# Tuning a minibinder against a Pirellulaceae periplasmic chaperone

The target is a periplasmic chaperone from Pirellulaceae, or possibly one domain of it. The site is mostly helical, with nonpolar side chains and a pair of glycines set among charged and polar residues.

Target sequence: MRFFGKAAIAMALGFLAAMAPQMASAQDAGHRVAVVDVAYIFKNHPGIKDQVAAVENELKAFGGEMQKRQDELKAAAEQIKAFKPGSPEYSQQEERVASLESKLRLDMARKKKELADAEARIYFENYTRIADGVKFLANHYKINLVLRYNSENMDLEEGQSVIRGVMKNIVYHDDDLDMTKGVMQYLDKFSVAGKPAATR

Starting binder, 77 residues in three helices: MFTKELMLQVAGFATFEAILDSGNYDLASAYMKLLYKAWDDVDPDTDPKDTDRQKARFVHETIAKVLSEAIEVVKAN

The two are predicted to dock like this:
């Protein structure tokens, strides 16, 4: 059984016809979007790896220095046994051991701050270069918005990786939207040292 | 983010600081010597492809081994 309300159908058809052209026009005028895997670039770009290696070499040199100063501290602590408790020499040697330890700890705290500052600089400078590459490509391809995504797989053996995976903002994207390789090539052309940041 | 070598260096210094807090300078000395040698032995070819879990496990196991060996050096003296 079918009902035909001829007057109601005519009004409904007019409403649907008005919607159809507007929806098609909105699809044709839609903004273009892309995605970039920023974390992948940080992990895999040779120029960024070289900056990390420089920090590793500095920290290794510091480790060699700390090894020598710890040997000095140990030797100074052993020499306390050569003095009679309560003597001036005993007290002077105790003060020397405390001074060596205090200075060693202070230098370790300074190095920790230097490493934190170096880490922040690596992120800031390289993200600025990534953002420049994204802007360059977006202007070329007439892309209006670029979103960060993360291609890290979930690992059931690591509960935190599962939580991170579920909390990702990008559930799906086409491969054609991915600028990651293009940004990597941009950075290759303008290596970290190859940027004359002092432009005119 | 960071390589397993850099993670080992950072965690290694944190453990060294804890040994200093105990006042055990013999252990601190043996530990630093063995830690420094362990840093030299890290294979750089593996860092960019290791998962964060693999890097953390490597660091934990390496520090535990270095500390264990340092304790045995101190006991032998």
């Amino acid at each position: 059984m079918r009902f035909f309300g001829k007057a109601a159908i005519a009004m409904a058809l007019g409403f649907l016809a008005a919607m159809a052209p507007q929806m098609a026009s909105a699809q044709d005028a839609g903004h273009r979007v892309a995605v970039v895997d920023v974390a992948y670039i940080f992990k895999n770009h040779p120029g960024i790896k070289d900056q990390v290696a420089a920090v590793e070499n500095e920290l290794k040199a510091f480790g060699g220095e700390m090894q020598k100063r710890q040997d000095e501290l140990k030797a100074a602590a052993e020499q306390i046994k050569a003095f009679k408790p309560g003597s001036p020499e005993y007290s002077q040697q105790e003060e020397r051991v405390a001074s060596l330890e205090s200075k060693l700890r202070l230098d370790m705290a300074r190095k920790k701050k230097e490493l934190a500052d170096a880490e922040a600089r690596i992120y800031f400078e390289n993200y600025t270069r990534i953002a420049d590459g994204v802007k360059f490509l977006a202007n070329h391809y007439k892309i209006n918005l670029v979103l960060r995504y993360n291609s890290e797989n979930m690992d059931l053996e690591e509960g935190q990786s599962v939580i991170r995976g579920v909390m990702k903002n990008i559930v799906y994207h086409d491969d054609d939207l991915d600028m990651t390789k293009g940004v990597m090539q941009y950075l290759d052309k303008f290596s970290v040292a190859g940027k004359p940041a002092a432009t005119r | 983010m960071f390589t397993k070598e850099l993670m080992l260096q950072v965690a290694g210094f944190a453990t060294f600081e804890a040994i200093l807090d105990s006042g055990n300078y013999d252990l601190a000395s043996a530990y630093m010597k063995l830690l420094y040698k362990a840093w030299d032995d890290v294979d750089p070819d593996t860092d960019p492809k290791d998962t964060d879990r693999q890097k953390a496990r490597f660091v934990h196991e390496t520090i535990a081994k270095v500390l264990s060996e340092a304790i045995e050096v101190v006991k032998a003296n």

Binder helix 1 runs from target E56 past F62 to L104, R105 and M108. Helix 2 follows the target from K60, over G63 and G64, to K74 and A77, while helix 3 touches a target loop at E157 and E158.

Every structure and outcome here is a computed prediction, and none is a laboratory measurement. All mutations are in the binder, and each mutant is compared with the parent, the best design up to that point.

## 1. Y36→N

Following Y36→N, the binder is predicted to bind far more strongly. The tyrosine, on helix 2, lies against target K60, G63 and G64. Asparagine stays against G63 and hydrogen bonds to its backbone and to target Q67. Glycine leaves a helix backbone exposed, so a short amide that can bond there probably suits the spot better than a bulky ring. This mutant becomes the parent.

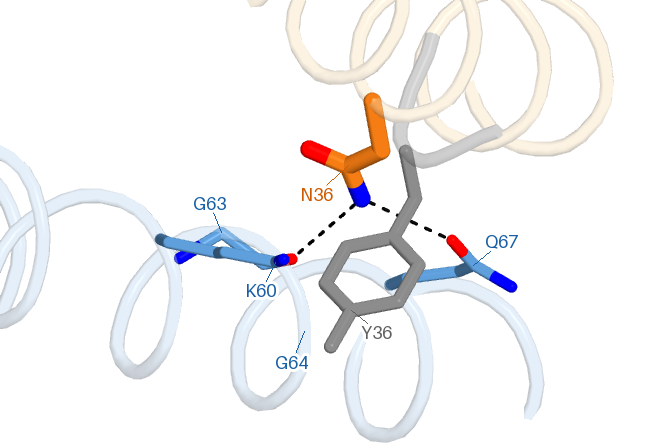
Y36→N beside target K60, G63, G64 and Q67, with the old side chain gray, the new one orange and target residues blue. In every panel, a dashed line is a polar contact in that particular model; the text follows the consensus of the predictions, so the two can differ.

## 2. D26→W

D26→W is expected to be far looser than the parent. The aspartate on helix 2 forms a salt bridge with target K74, although it also sits near the like-charged E78. With tryptophan, the binder cannot be placed reliably, so there are no new contacts to read. Losing the bridge and forcing a large ring among charges are both plausible causes. D26 stays.

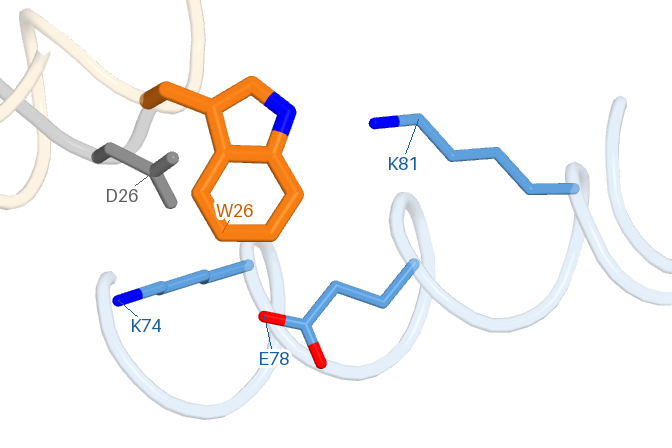
D26→W with target K74, E78 and K81.

## 3. Y25→N

The predicted effect of Y25→N is much weaker binding. From helix 2, the tyrosine nestles among target L73, K74, A77, V97 and E101, and hydrogen bonds to E101. Asparagine keeps the backbone hydrogen bond to target Q70 and adds one from its side chain, but of the ring's partners it retains only L73. A small polar group probably covers too little of this partly nonpolar patch, and the parent keeps Y25.

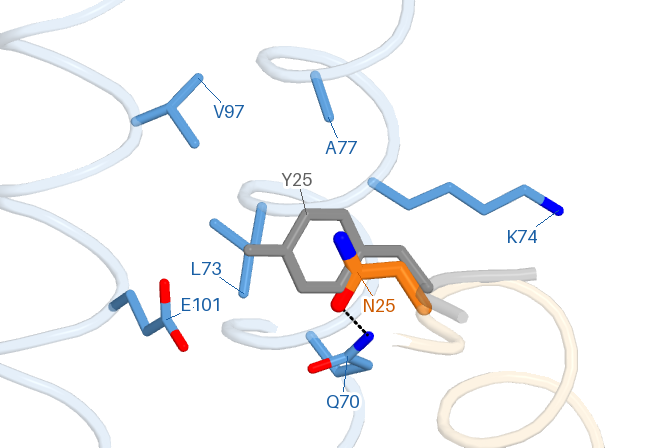
Y25→N among target Q70, L73, K74, A77, V97 and E101.

## 4. L6→R

With L6→R, the binder is modelled as binding more weakly. Leucine on helix 1 rests against target E56, whereas arginine contacts target L59 and forms a salt bridge with E119. Meanwhile, binder M1 loses target E119, and binder F2 loses target V52 and I122. The new bridge may not repay the disturbance to the binder's N-terminus, so L6 remains.

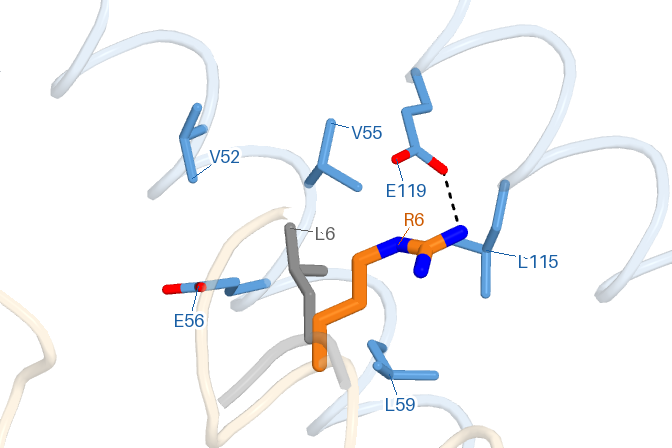
L6→R near target V52, E56, L59 and E119.

## 5. M32→A

M32→A is computed to be much looser than the parent. Methionine, midway along helix 2, lies across target M66 and Q67. The alanine mutant yields no trustworthy binding arrangement. A methyl group presumably cannot fill the space between the helices, and the mutation is dropped.

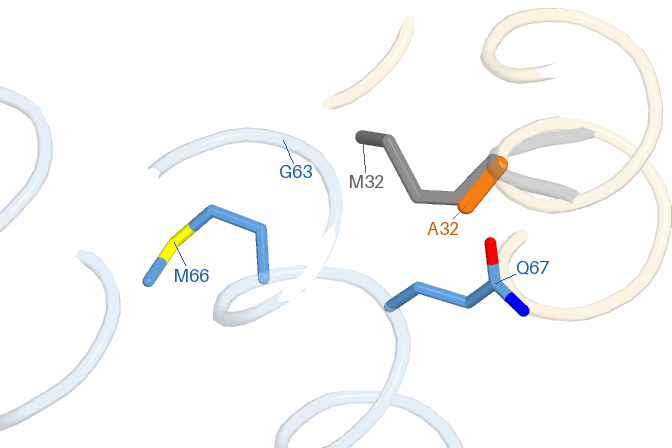
M32→A, laid onto the parent's pose, with target G63, M66 and Q67.

## 6. M32→Q

The expected effect of M32→Q is far weaker binding. Glutamine still reaches target M66 and Q67, though the binder's N-terminal contacts shift and binder F13 loses target G63 while gaining K112. Taken with alanine, this suggests that the position needs both reach and nonpolar character, since an amide is costly to bury without hydrogen bond partners. M32 is retained.

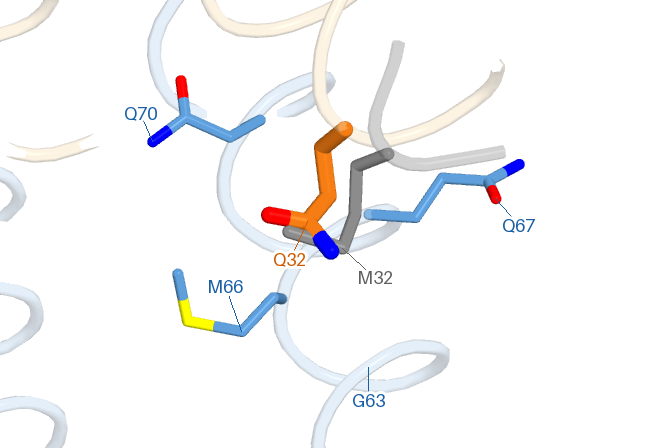
M32→Q against target G63, M66, Q67 and Q70.

## 7. L20→I

Following L20→I, the binder is predicted to bind about as strongly as before. Leucine on helix 1 only grazes target Q70, L73, E101, L104 and R105, and isoleucine settles more firmly against the last three. The closer contact brings no clear benefit, perhaps because the two isomers offer similar nonpolar surface. The parent is unchanged.

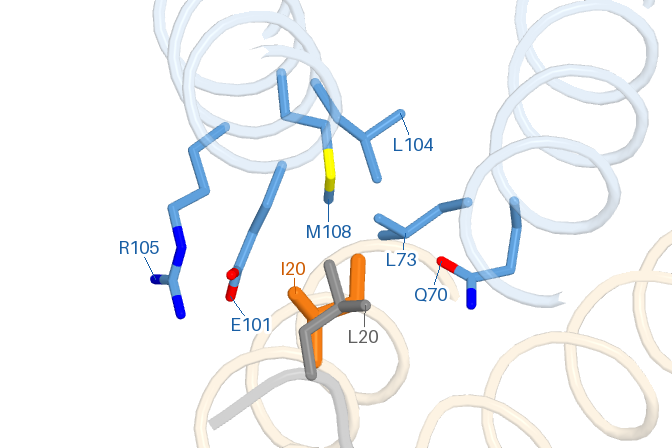
L20→I facing target Q70, L73, E101, L104 and R105.

## 8. V10→R

V10→R is expected to be tighter than the parent. Valine on helix 1 scarcely reaches target L115, while arginine extends to a salt bridge with target E119. Binder F2 loses target V52 and I122, as it does with L6→R, so that loss alone cannot decide the outcome. Position 10 is probably the better place from which to reach E119 because valine has so little contact to give up. R10 joins N36 in the parent.

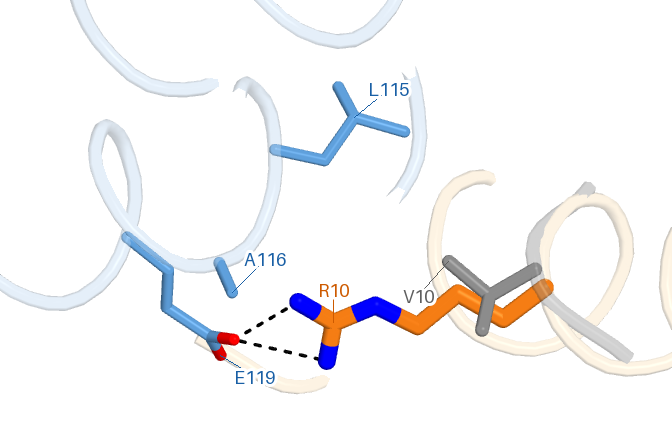
V10→R beside target L115, A116 and E119.

## 9. F13→S

The modelled effect of F13→S is much weaker binding. The phenylalanine on helix 1 sits against target F62 and G63, where glycine leaves room for a ring to approach. Serine makes only a glancing contact with target M108. Helix 2 also suffers: binder S29 loses its hydrogen bond to target Q70, and binder D40 its salt bridge to target K60. The ring appears to help seat the binder, and it stays.

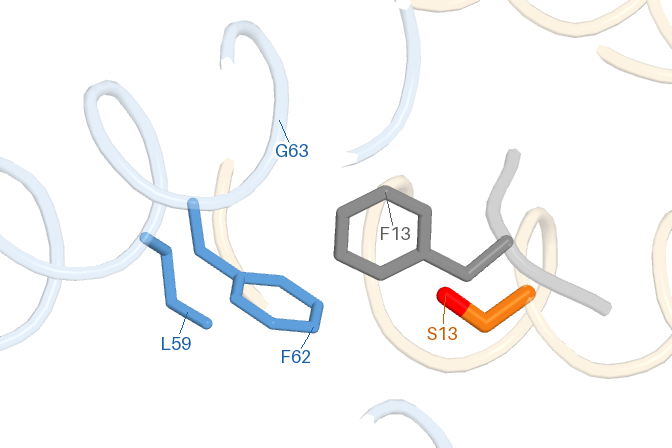
F13→S with target L59, F62 and G63.

## 10. R53→D

After R53→D, predicted binding is about as strong as before. Both side chains touch target E158 from helix 3, and aspartate adds a salt bridge with target R164. Binder T51 and D52 pick up target E152, and binder K33 pairs with target D71, while binder S29 loses its bond to target Q70. These contacts would suggest a gain and do not explain the tie. The parent keeps R53.

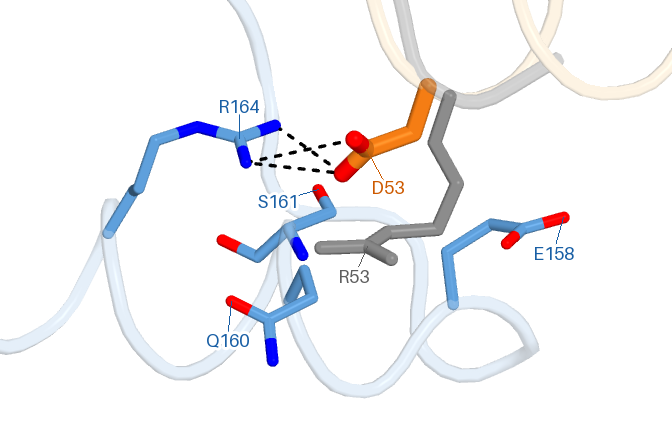
R53→D near target E158, Q160, S161 and R164.

## 11. H60→R

H60→R is computed to be on par with the parent. Neither residue at this helix 3 position makes a lasting contact with the target, which fits the outcome. The bond from binder S29 to target Q70 disappears again without apparent cost, suggesting that it matters little by itself. The mutation is not carried forward.

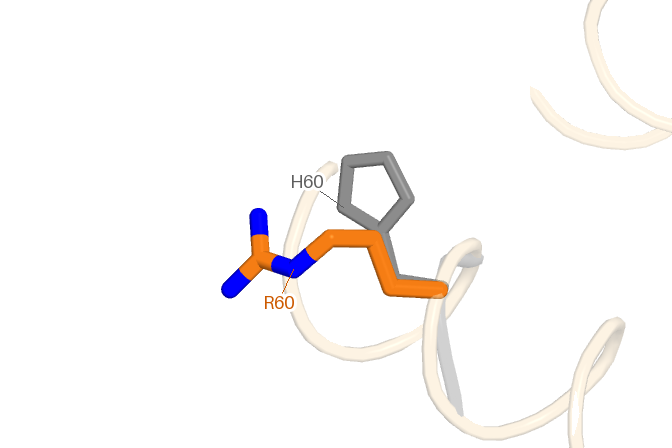
H60→R, with no target residue near enough to draw.

## 12. Y25→I

The predicted effect of Y25→I is that binding gets neither stronger nor weaker. Isoleucine keeps the backbone hydrogen bond to target Q70 and leans on K74, but gives up the ring's other contacts, including the bond to target E101. Since asparagine fares badly here, hydrophobic bulk may matter more than the ring or its hydroxyl. Y25 remains in the parent.

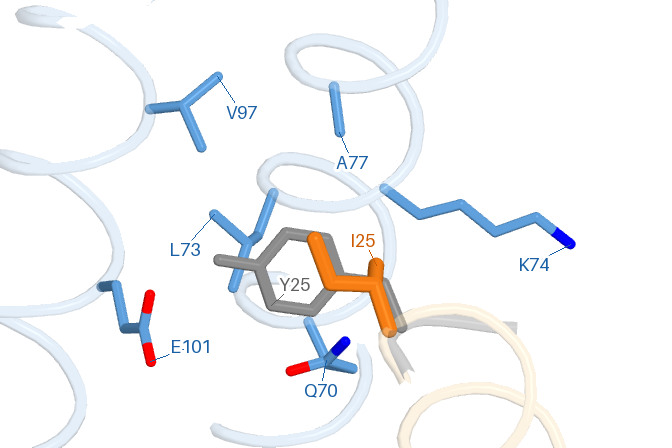
Y25→I among target Q70, L73, K74, A77, V97 and E101.

## 13. R10→Y

Following R10→Y, the binder is expected to bind more weakly. Tyrosine trades the salt bridge with target E119 for contact with L115. Binder L6 and F13 also gain contact with target L59, but the added packing apparently does not replace the charge pair. R10 stays.

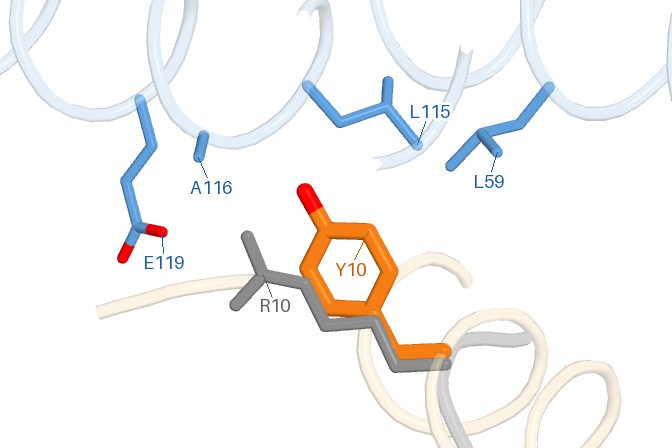
R10→Y with target L59, L115, A116 and E119.

## 14. E17→K

E17→K is predicted to be far looser than the parent. Both residues lie against target M108 from helix 1, but lysine brings a positive charge close to target R105. Repulsion is the likely cause: glutamate complements this basic neighbourhood even without a direct salt bridge. The parent keeps E17.

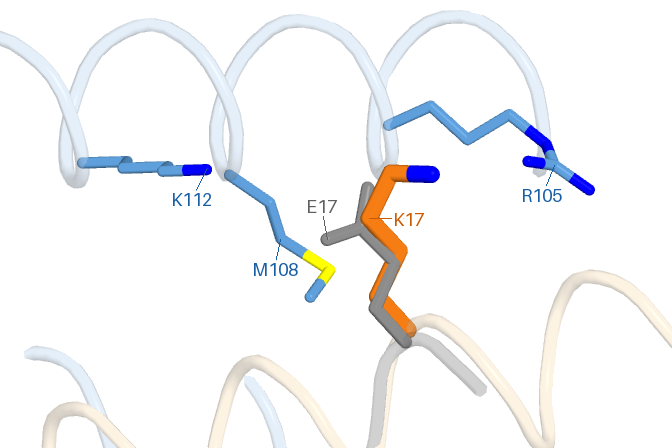
E17→K beside target R105, M108 and K112.

## 15. R10→F

The computed effect of R10→F is weaker binding. Like tyrosine, phenylalanine rests on target L115 and forfeits the bridge to E119. The ring falls short with or without a hydroxyl, which supports charge as the source of arginine's advantage. R10 is again retained.

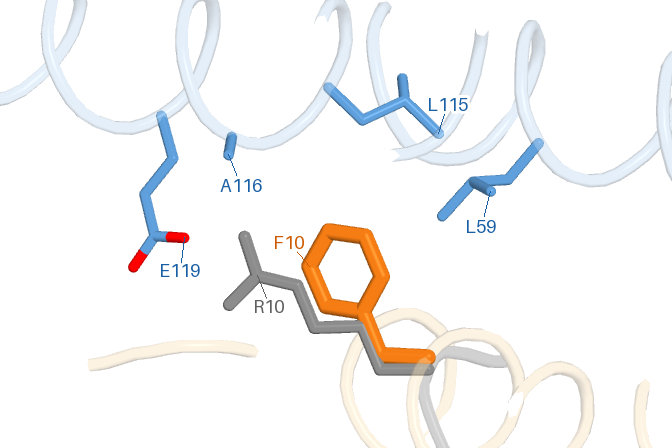
R10→F with target L59, L115, A116 and E119.

## 16. T3→I

With T3→I, the binder is predicted to bind more weakly. Threonine, in the loop before helix 1, hydrogen bonds to target E56. Isoleucine has no hydroxyl and contacts target V52 instead. Binder F13 also loses target G63, and binder K55 comes near the like-charged target K43. The threonine bond may help position the start of the helix, and T3 is kept.

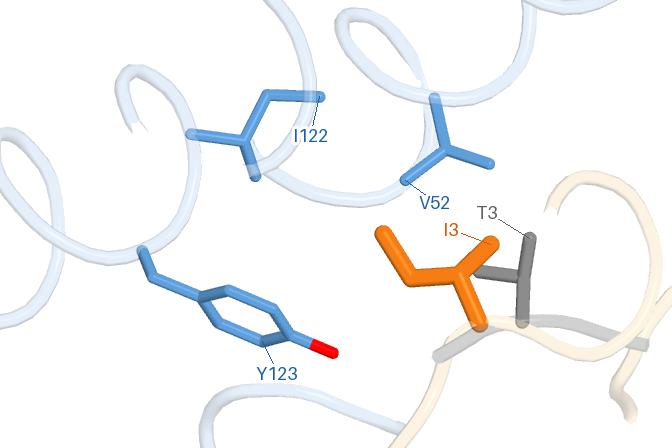
T3→I, with the parent laid onto the mutant's pose, near target V52, I122 and Y123.

## 17. W39→V

W39→V is modelled as tighter than the parent. Tryptophan on helix 2 touches target E56 and K60, whereas valine touches only K60. That target lysine also switches its salt bridge from binder D40 to binder E5. Removing the large ring may let this charged region settle more comfortably, though an exchange of bridges does not clearly explain the gain. V39 is carried forward.

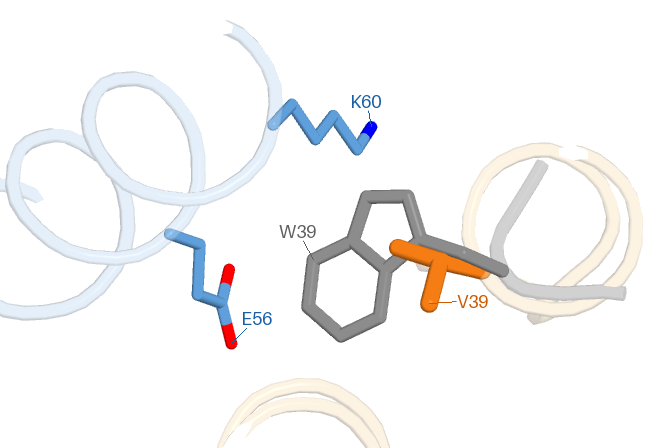
W39→V beside target E56 and K60.

## What this target wants from a binder

The best design is Y36→N + V10→R + W39→V. It is predicted to bind far more strongly than the start, and its interface is modelled with confidence.

Final sequence: MFTKELMLQRAGFATFEAILDSGNYDLASAYMKLLNKAVDDVDPDTDPKDTDRQKARFVHETIAKVLSEAIEVVKAN

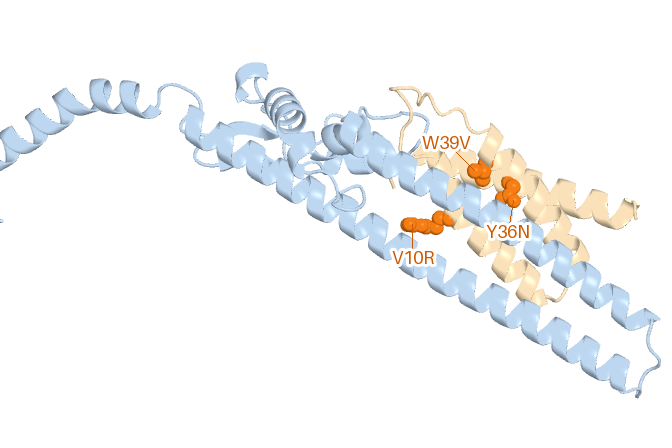
The whole final complex, with the target pale blue, the binder pale orange and the side chains changed by Y36→N + V10→R + W39→V as orange spheres.

The predictions favor an interface carried by binder helices 1 and 2, with substantial nonpolar side chains at its anchors. These are F13 against target F62 and G63, M32 against target M66 and Q67, and tyrosine or isoleucine at 25 beside target K74. Later in helix 2 they favor smaller residues: asparagine at 36, bonding to target Q67 and the G63 backbone, and valine at 39 against target K60.

Around these anchors, the predictions favor matched polar partners: binder T3 for target E56, binder R10 for target E119, binder D26 for target K74, and binder E17 near target R105. The substitutions tried at binder positions 20, 53 and 60 make little difference.

On the binder, the predictions argue against small polar residues at 13 or 25, alanine or glutamine at 32, aromatic rings in place of the charges at 10 or 26, isoleucine at 3, and a positive charge at 17. They also disfavor arginine at 6, even though it reaches the same target glutamate as R10.